Mutating a minibinder against a YadA-like head domain

The target is a trimeric autotransporter adhesin YadA-like head domain-containing protein from Rodentibacter genomosp. 2.

Target sequence: MTKSEQGVQVGSRSNVNASARGILVGNRGNVTNSGYASAIGSYGVNVTNSGYSSSVGTNTITNQSYGAINIGPHGKVDNSQLATNVGPWSEINRSEQAIAVGRNAKALDSVASTVVGTYAKANVSNNLLQWDVMLR

Starting binder: MSERERLRLAREMFRRAERAVQAYSEAADDEEIEELLRDVEEAENADIRALRRSGGPDEFYYLRVKAFRSFIEILRRALRRRRRARASS

Modelled complex:
Amino acid sequence: MTKSEQGVQVGSRSNVNASARGILVGNRGNVTNSGYASAIGSYGVNVTNSGYSSSVGTNTITNQSYGAINIGPHGKVDNSQLATNVGPWSEINRSEQAIAVGRNAKALDSVASTVVGTYAKANVSNNLLQWDVMLR
Amino acid sequence: MSERERLRLAREMFRRAERAVQAYSEAADDEEIEELLRDVEEAENADIRALRRSGGPDEFYYLRVKAFRSFIEILRRALRRRRRARASS
């Protein structure tokens, strides 16, 4: 018995559970304990404990990240409420309110940091602005 | 958290994301921009189809579709600008 009222699920071997108004499009995807979340990708989009999150791209993982945005295949947002992660292979981990934009851009243990650029990285750097580094 | 507060949060999150996508479009090379554009286009198309099947989603979903369209427009505009610059050189 799921509590996923008015949710949408399209795809085989996919699950929307305990996620009111959750949307899941794609095969082998999961949206669990994530009300009002959207998970869209052809394969393996996984959203857990992340209400109001938006995840787009194959094999994205969004976990324990209320209100997060995770766009790009293989993007990962973990334990990062209100984070914005855009780019393939980008990652935000333990960095609430961080922003990472770019292929392989990463904010790790960097609360409220902003990292922009391919392979741009903040590590143990709270409130760091990496904007200047990205812009050349 | 009230629905009004959730919508306000969603608008703020999407504004931040829009600025980040704009910055990305200014710094990334054409292949990187094209790669992200394909993903966001797929997301918008799927999200629109899912919303039509839901039979009347709330305002949050409309805000998300609008955000994805904004990301797409930003990325497309960047690619057009770069193509024009190459054609002029």

Every structure and effect described here comes from a computer prediction of the interface, not from measurement.

Trial 1. What does L9Q/E26Q do to the binder's first helix, where L9 rests on target L82 and E26 has no steady partner? Result: Affinity is expected to stay about the same, and the starting design remains the incumbent. Q9 still lies against target L82, so this contact may not require leucine.

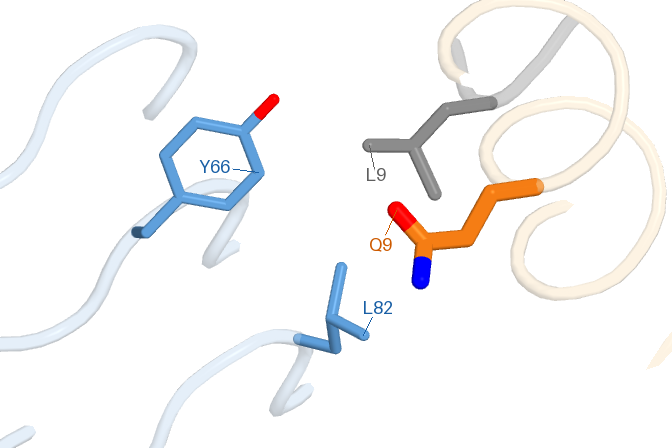
L9Q beside target Y66 and L82, with the old side chain gray, the new one orange and target residues blue. The close-ups each come from a single predicted structure, whose polar contacts are dashed; some don't hold up in repeat predictions, and the text doesn't count them.

Trial 2. How does R16K/E35Y/R64I fare? R16 hydrogen-bonds to the backbone of target Q97, E35 forms a salt bridge with target R103, and R64 hydrogen-bonds to target S38. Result: The set is expected to reduce affinity, and no reliable pose emerges. Disturbing three polar links together may be too much, though none can be singled out.

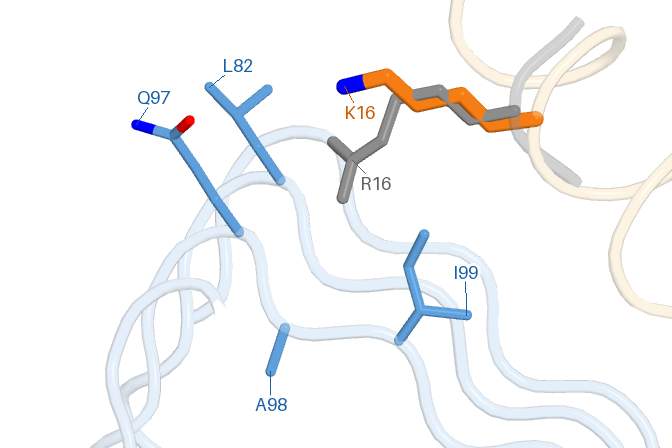
R16K with target L82, Q97, A98 and I99.

Trial 3. What follows from A27E/E42N/D47F? A27 has no steady partner, while E42 and D47, on helix 2, graze target I40 and its neighbors. Result: Little change in affinity is predicted. F47 packs against target I23, but the binder shifts and gives up contacts with target P88, T118 and W131, perhaps cancelling the gains.

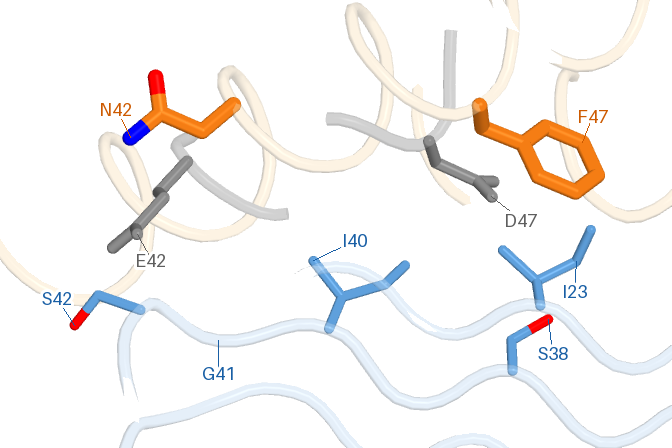
D47F and E42N near target I23, S38, I40 and G41.

Trial 4. What is the effect of L9F/Y24T, given that L9 touches target L82 and Y24 lies over target V101 and G102? Result: A reduction in affinity is expected, with the binder's placement left uncertain. Threonine may be too short to replace the ring, or phenylalanine may fit poorly at position 9.

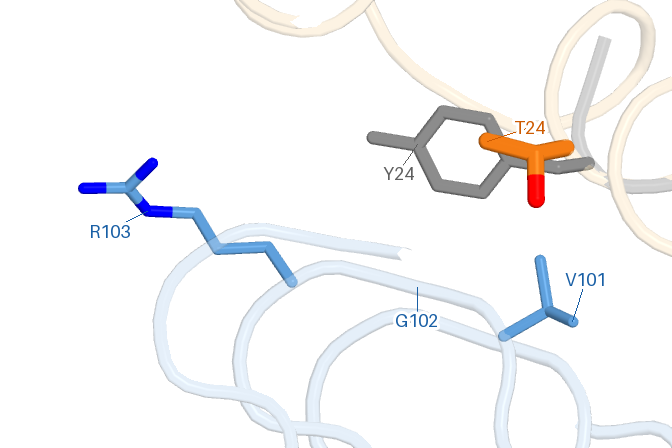
Y24T with target V101, G102 and R103.

Trial 5. What does E3Y/D39L bring? E3 makes no steady contact, and D39, on helix 2, only brushes target V56, G72 and P73. Result: The pair is expected to enhance affinity and becomes the incumbent. Y3 packs on target Y52, which binder R6 leaves, and L39 covers target G72, P73 and P88. Both nonpolar patches plausibly suit these side chains better than carboxylates, which are costly to strip of water.

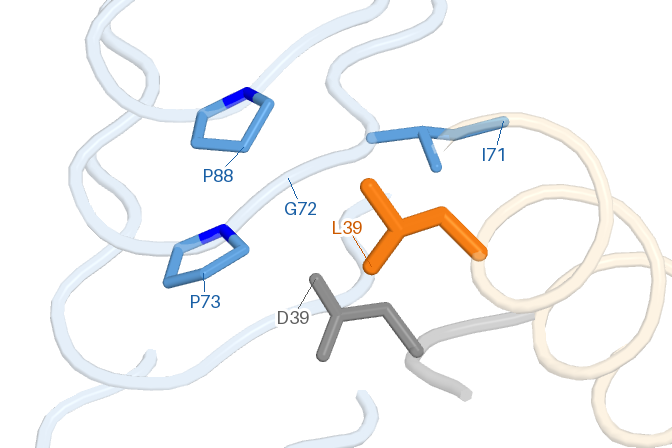
D39L with target I71, G72, P73 and P88.

Trial 6. What happens with L36I, at a helix 2 residue that sits on target V86? Result: This single mutation is expected to enhance affinity and is carried forward. I36 keeps target V86 and adds G87, while binder L39 moves from target P88 to I71. The two side chains are the same size, so the benefit probably comes from shape, with isoleucine branching closer to the backbone.

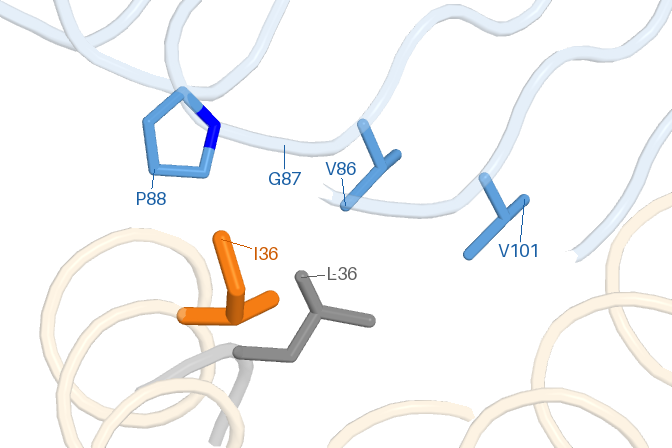
L36I with target V86, G87, P88 and V101.

Trial 7. How does A23I/A27E affect helix 1, where A23 just reaches target V116 and A27 has no steady contact? Result: Predicted affinity is essentially unchanged. I23 packs against target V116 and W131, and E27 finds no partner. Extra contact at this edge does not evidently pay.

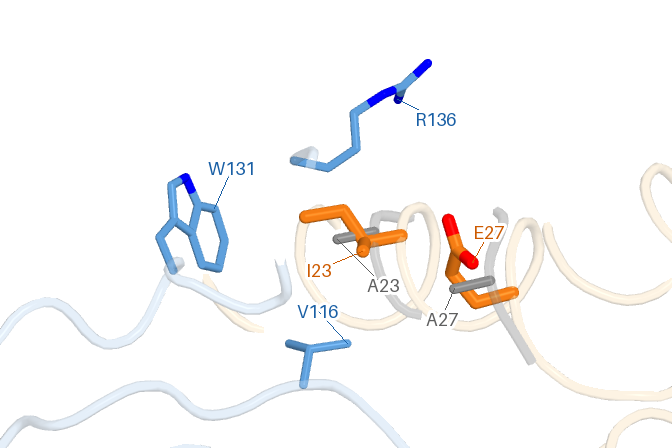
A23I and A27E near target V116, W131 and R136.

Trial 8. What comes of M13S/E35F/Y61H? M13 lies against target L82, Q97 and I99, E35 grazes target P73 and P88, and Y61, on helix 3, packs on target Y36 and hydrogen-bonds to its backbone. Result: Affinity is expected to hold level, so the incumbent stays. S13 hydrogen-bonds to the backbone of target L82, F35 covers both prolines, and H61 loses contact. Gains and losses may balance.

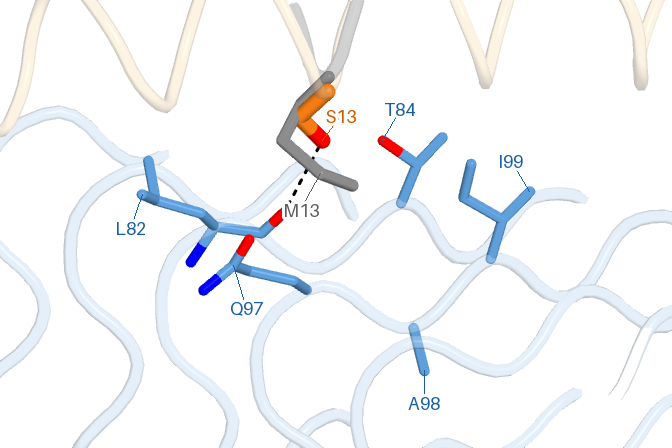
M13S with target L82, T84, Q97 and I99.

Trial 9. How does the binder respond to A17F/E32D? A17, on helix 1, sits against target T84, and E32, on helix 2, packs on target R103 and hydrogen-bonds to its backbone. Result: The pair is expected to reduce affinity sharply. F17 spreads over target T84, V86, I99 and V101, and D32 forms a salt bridge with target R103. However, the pose shifts and binder D58 loses its hydrogen bond to target Y52. A ring in alanine's space may push the binder out of register.

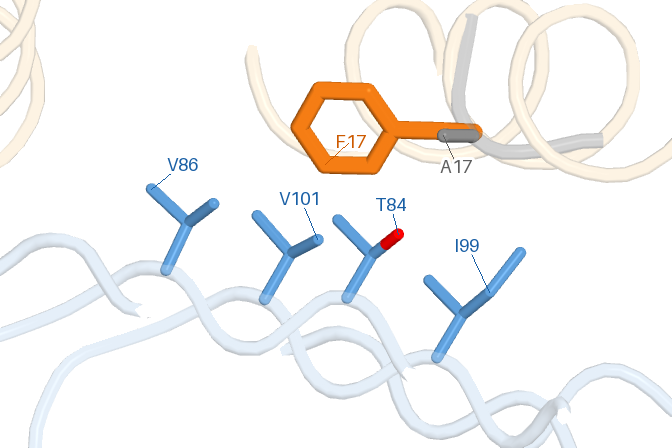
A17F with target T84, V86, I99 and V101.

Trial 10. What does E32G/R64V/F71I do? E32 engages target R103, and F71 has no steady target contact. R64 hydrogen-bonds to the backbone of target Y52 and S53 and packs on target S54 and I69. Result: Expected affinity falls steeply, and no dependable pose is found. Valine cannot make arginine's side-chain hydrogen bonds, and glycine tends to loosen a helix, so several causes are possible.

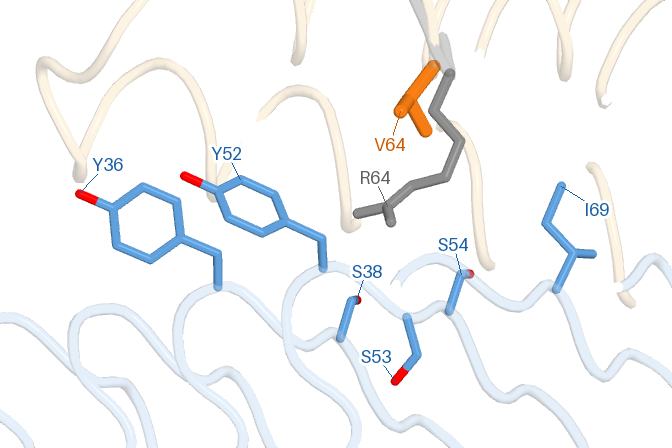
R64V laid onto the earlier design's pose, with target Y52, S53, S54 and I69.

Trial 11. What about L9Y/D29K/Y61L? L9 touches target L82, D29 lies in a loop without a steady partner, and Y61 engages target Y36. Result: These mutations are expected to reduce affinity. Y9 barely reaches target L82, and neither K29 nor L61 holds a contact. H61 also lost contact without an overall cost, which casts some suspicion on the ring at position 9.

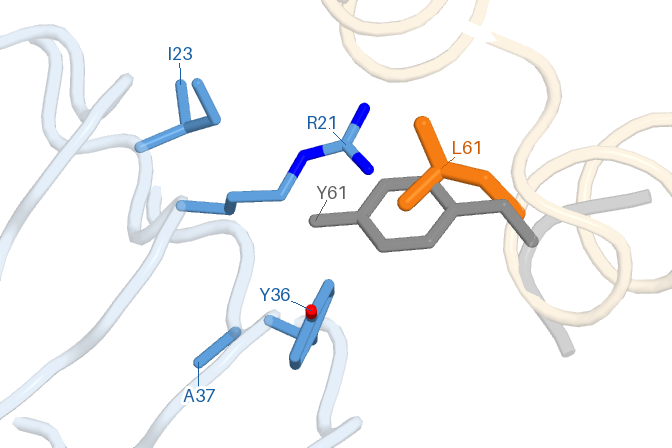
Y61L with target R21, I23, Y36 and A37.

Trial 12. Where does V40D/G55W/F60Y lead? V40, on helix 2, packs on target I71, G55 is a loop residue with no steady contact, and F60, on helix 3, rests on target Y52 and G67. Result: A large reduction in affinity is expected. Y60 adds target L82 and a hydrogen bond to the G67 backbone, while W55 grazes target R21. D40 leaves target I71, as does binder L39, and I36 leaves target V86. Placing a charge beside this hydrophobic patch is a likely cause.

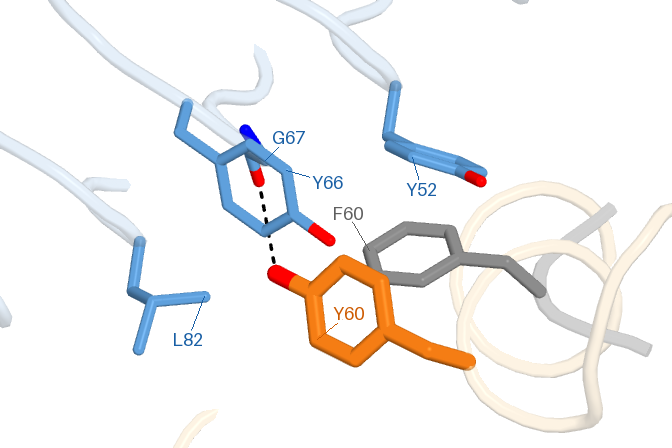
F60Y with target Y52, Y66, G67 and L82.

Trial 13. What does A27E do alone, at a helix 1 position with no steady partner? Result: No appreciable change in affinity is expected. E27 only brushes target D132, suggesting a position at the margin of the interface.

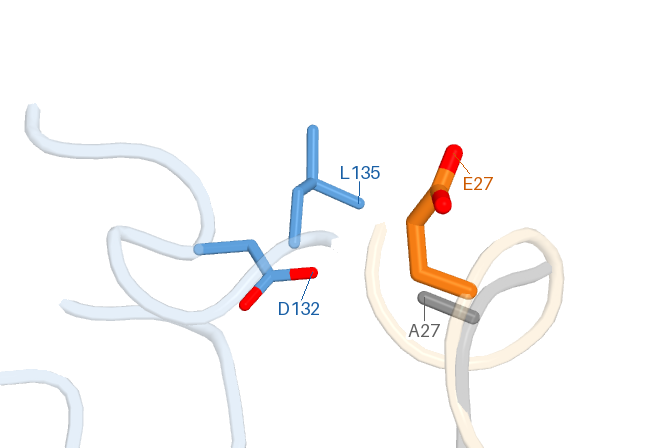
A27E near target D132 and L135.

Trial 14. How does L39I/Y61F compare, where L39 packs on target V56 and I71 and Y61 engages target Y36? Result: The pair is expected to reduce affinity. I39 touches target I71, G72, P73 and P88, but binder I36 loses target V86. F61, lacking the hydroxyl, merely grazes target S38. The branching that suits position 36 may disturb neighboring packing at 39, although either mutation could be responsible.

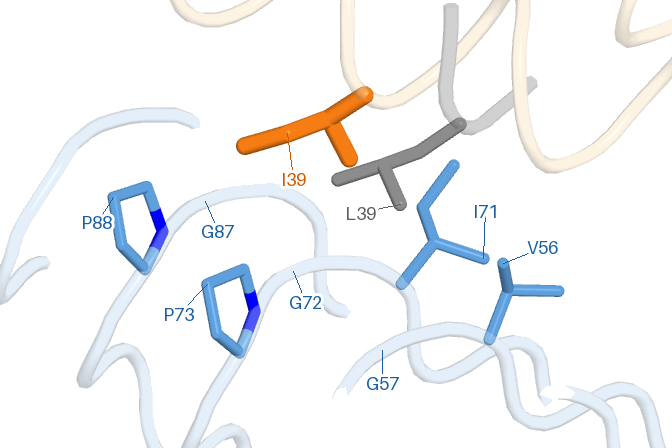
L39I with target V56, I71, G72, P73 and P88.

Trial 15. What is the outcome of R6I/F14W/F60W? R6 lies on target Y66, F14 on target I69, and F60 on target Y52 and G67. Result: Enhanced affinity is expected, making this the incumbent. All three positions keep their partners, and W60 adds a hydrogen bond to the backbone of target Y52. Tryptophan's broad ring and NH donor may both help, but the credit cannot be divided.

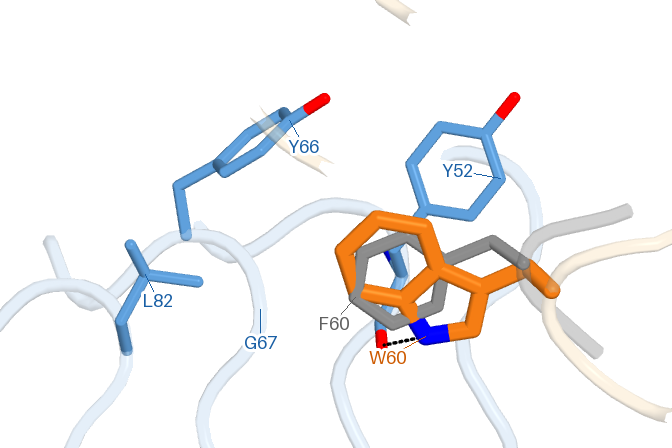
F60W with target Y52, Y66, G67 and L82.

Trial 16. What does A46V do where helix 2 meets target I40? Result: On its own it is expected to reduce affinity greatly, and the binder no longer has a well-defined pose. The helix probably lies too close to the target's strand to admit two more carbons.

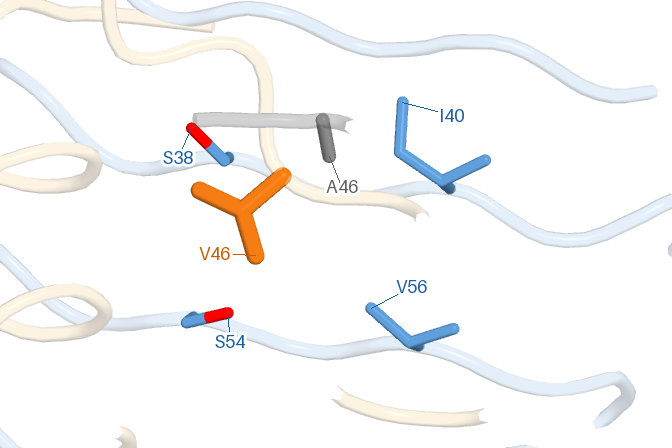
A46V laid onto the earlier design's pose, with target S38, I40, S54 and V56.

Trial 17. What results from R53Q/Y61V? R53, on helix 2, touches target V8, and Y61 now only skims target R21, Y36, A37 and S38. Result: The pair is expected to enhance affinity and takes over as the incumbent. Q53 keeps target V8, and V61 has no steady contact. Elsewhere, W60 gains target Y66 and L82, and A23 gains target W131. The binder may seat better, but the mutated residues' own contacts do not explain why.

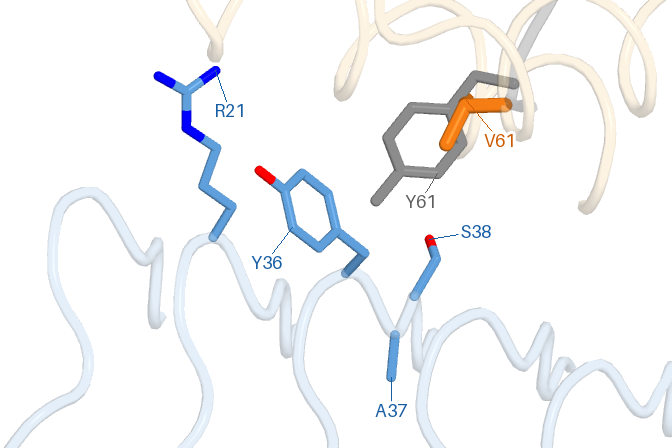
Y61V with target R21, Y36, A37 and S38.

Trial 18. How does Y3W/E42R fare, with Y3 on target Y52 and E42 on target V56? Result: Affinity is expected to drop. Both replacements keep those partners, but binder A23, A43 and D58 lose target W131, V56 and Y36, respectively. The added bulk or the reversed charge may unsettle the fit.

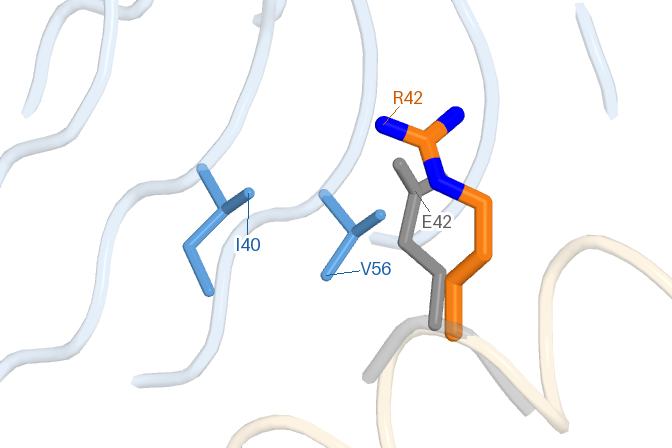
E42R with target I40 and V56.

Trial 19. What does A43T/F68N do? A43, on helix 2, packs on target V56 and I71, and F68, on helix 3, covers target I69 and I71. Result: The pair is expected to reduce affinity substantially. T43 retains only target V56, N68 scarcely reaches target I71, and W60 loses target Y66 and L82. Polar groups probably suit this hydrophobic strip poorly.

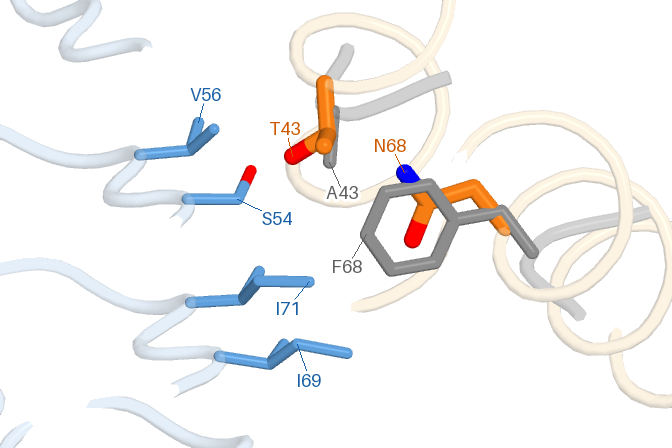
A43T and F68N with target S54, V56, I69 and I71.

The best design is the incumbent from trial 17, carrying E3Y/R6I/F14W/L36I/D39L/R53Q/F60W/Y61V. It has a confidently modelled interface and is expected to enhance affinity greatly over the start.

Final binder: MSYREILRLAREMWRRAERAVQAYSEAADDEEIEEILRLVEEAENADIRALRQSGGPDEWVYLRVKAFRSFIEILRRALRRRRRARASS

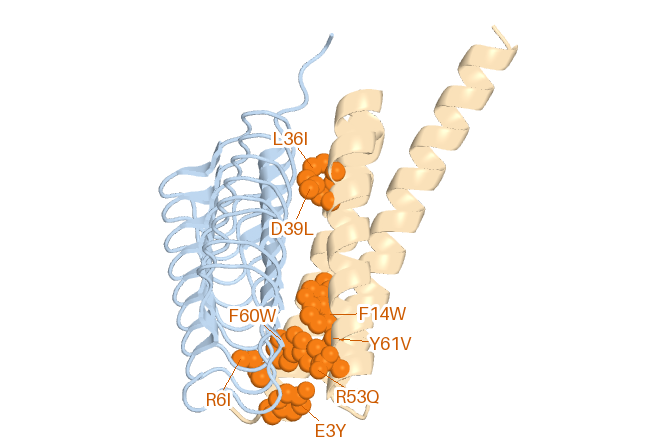
The final complex, with the target pale blue, the binder pale orange and side chains that differ from the start as orange spheres.

The predictions favor nonpolar cover for the target's exposed strands and adjoining loops. Binder W14 and F68 lie on target I69, I36 on target V86, L39 on target G72, P73 and P88, and Y24 on target V101. Around target Y52 and Y66, they favor aromatic Y3 and W60 with aliphatic I6. Where the helices approach closely, small residues are preferred: A46 against target I40 most clearly, and probably A17 and A43.

The favored design also keeps its polar links, with R16 and R64 hydrogen-bonding to the target backbone, E32 to target T118, and E35 pairing with target R103. The predictions argue against extra bulk at binder position 46. More tentatively, since these mutations came in groups, they disfavor rings at 9 and 17, polar or charged groups at 40, 43 and 68, and the loss of R64.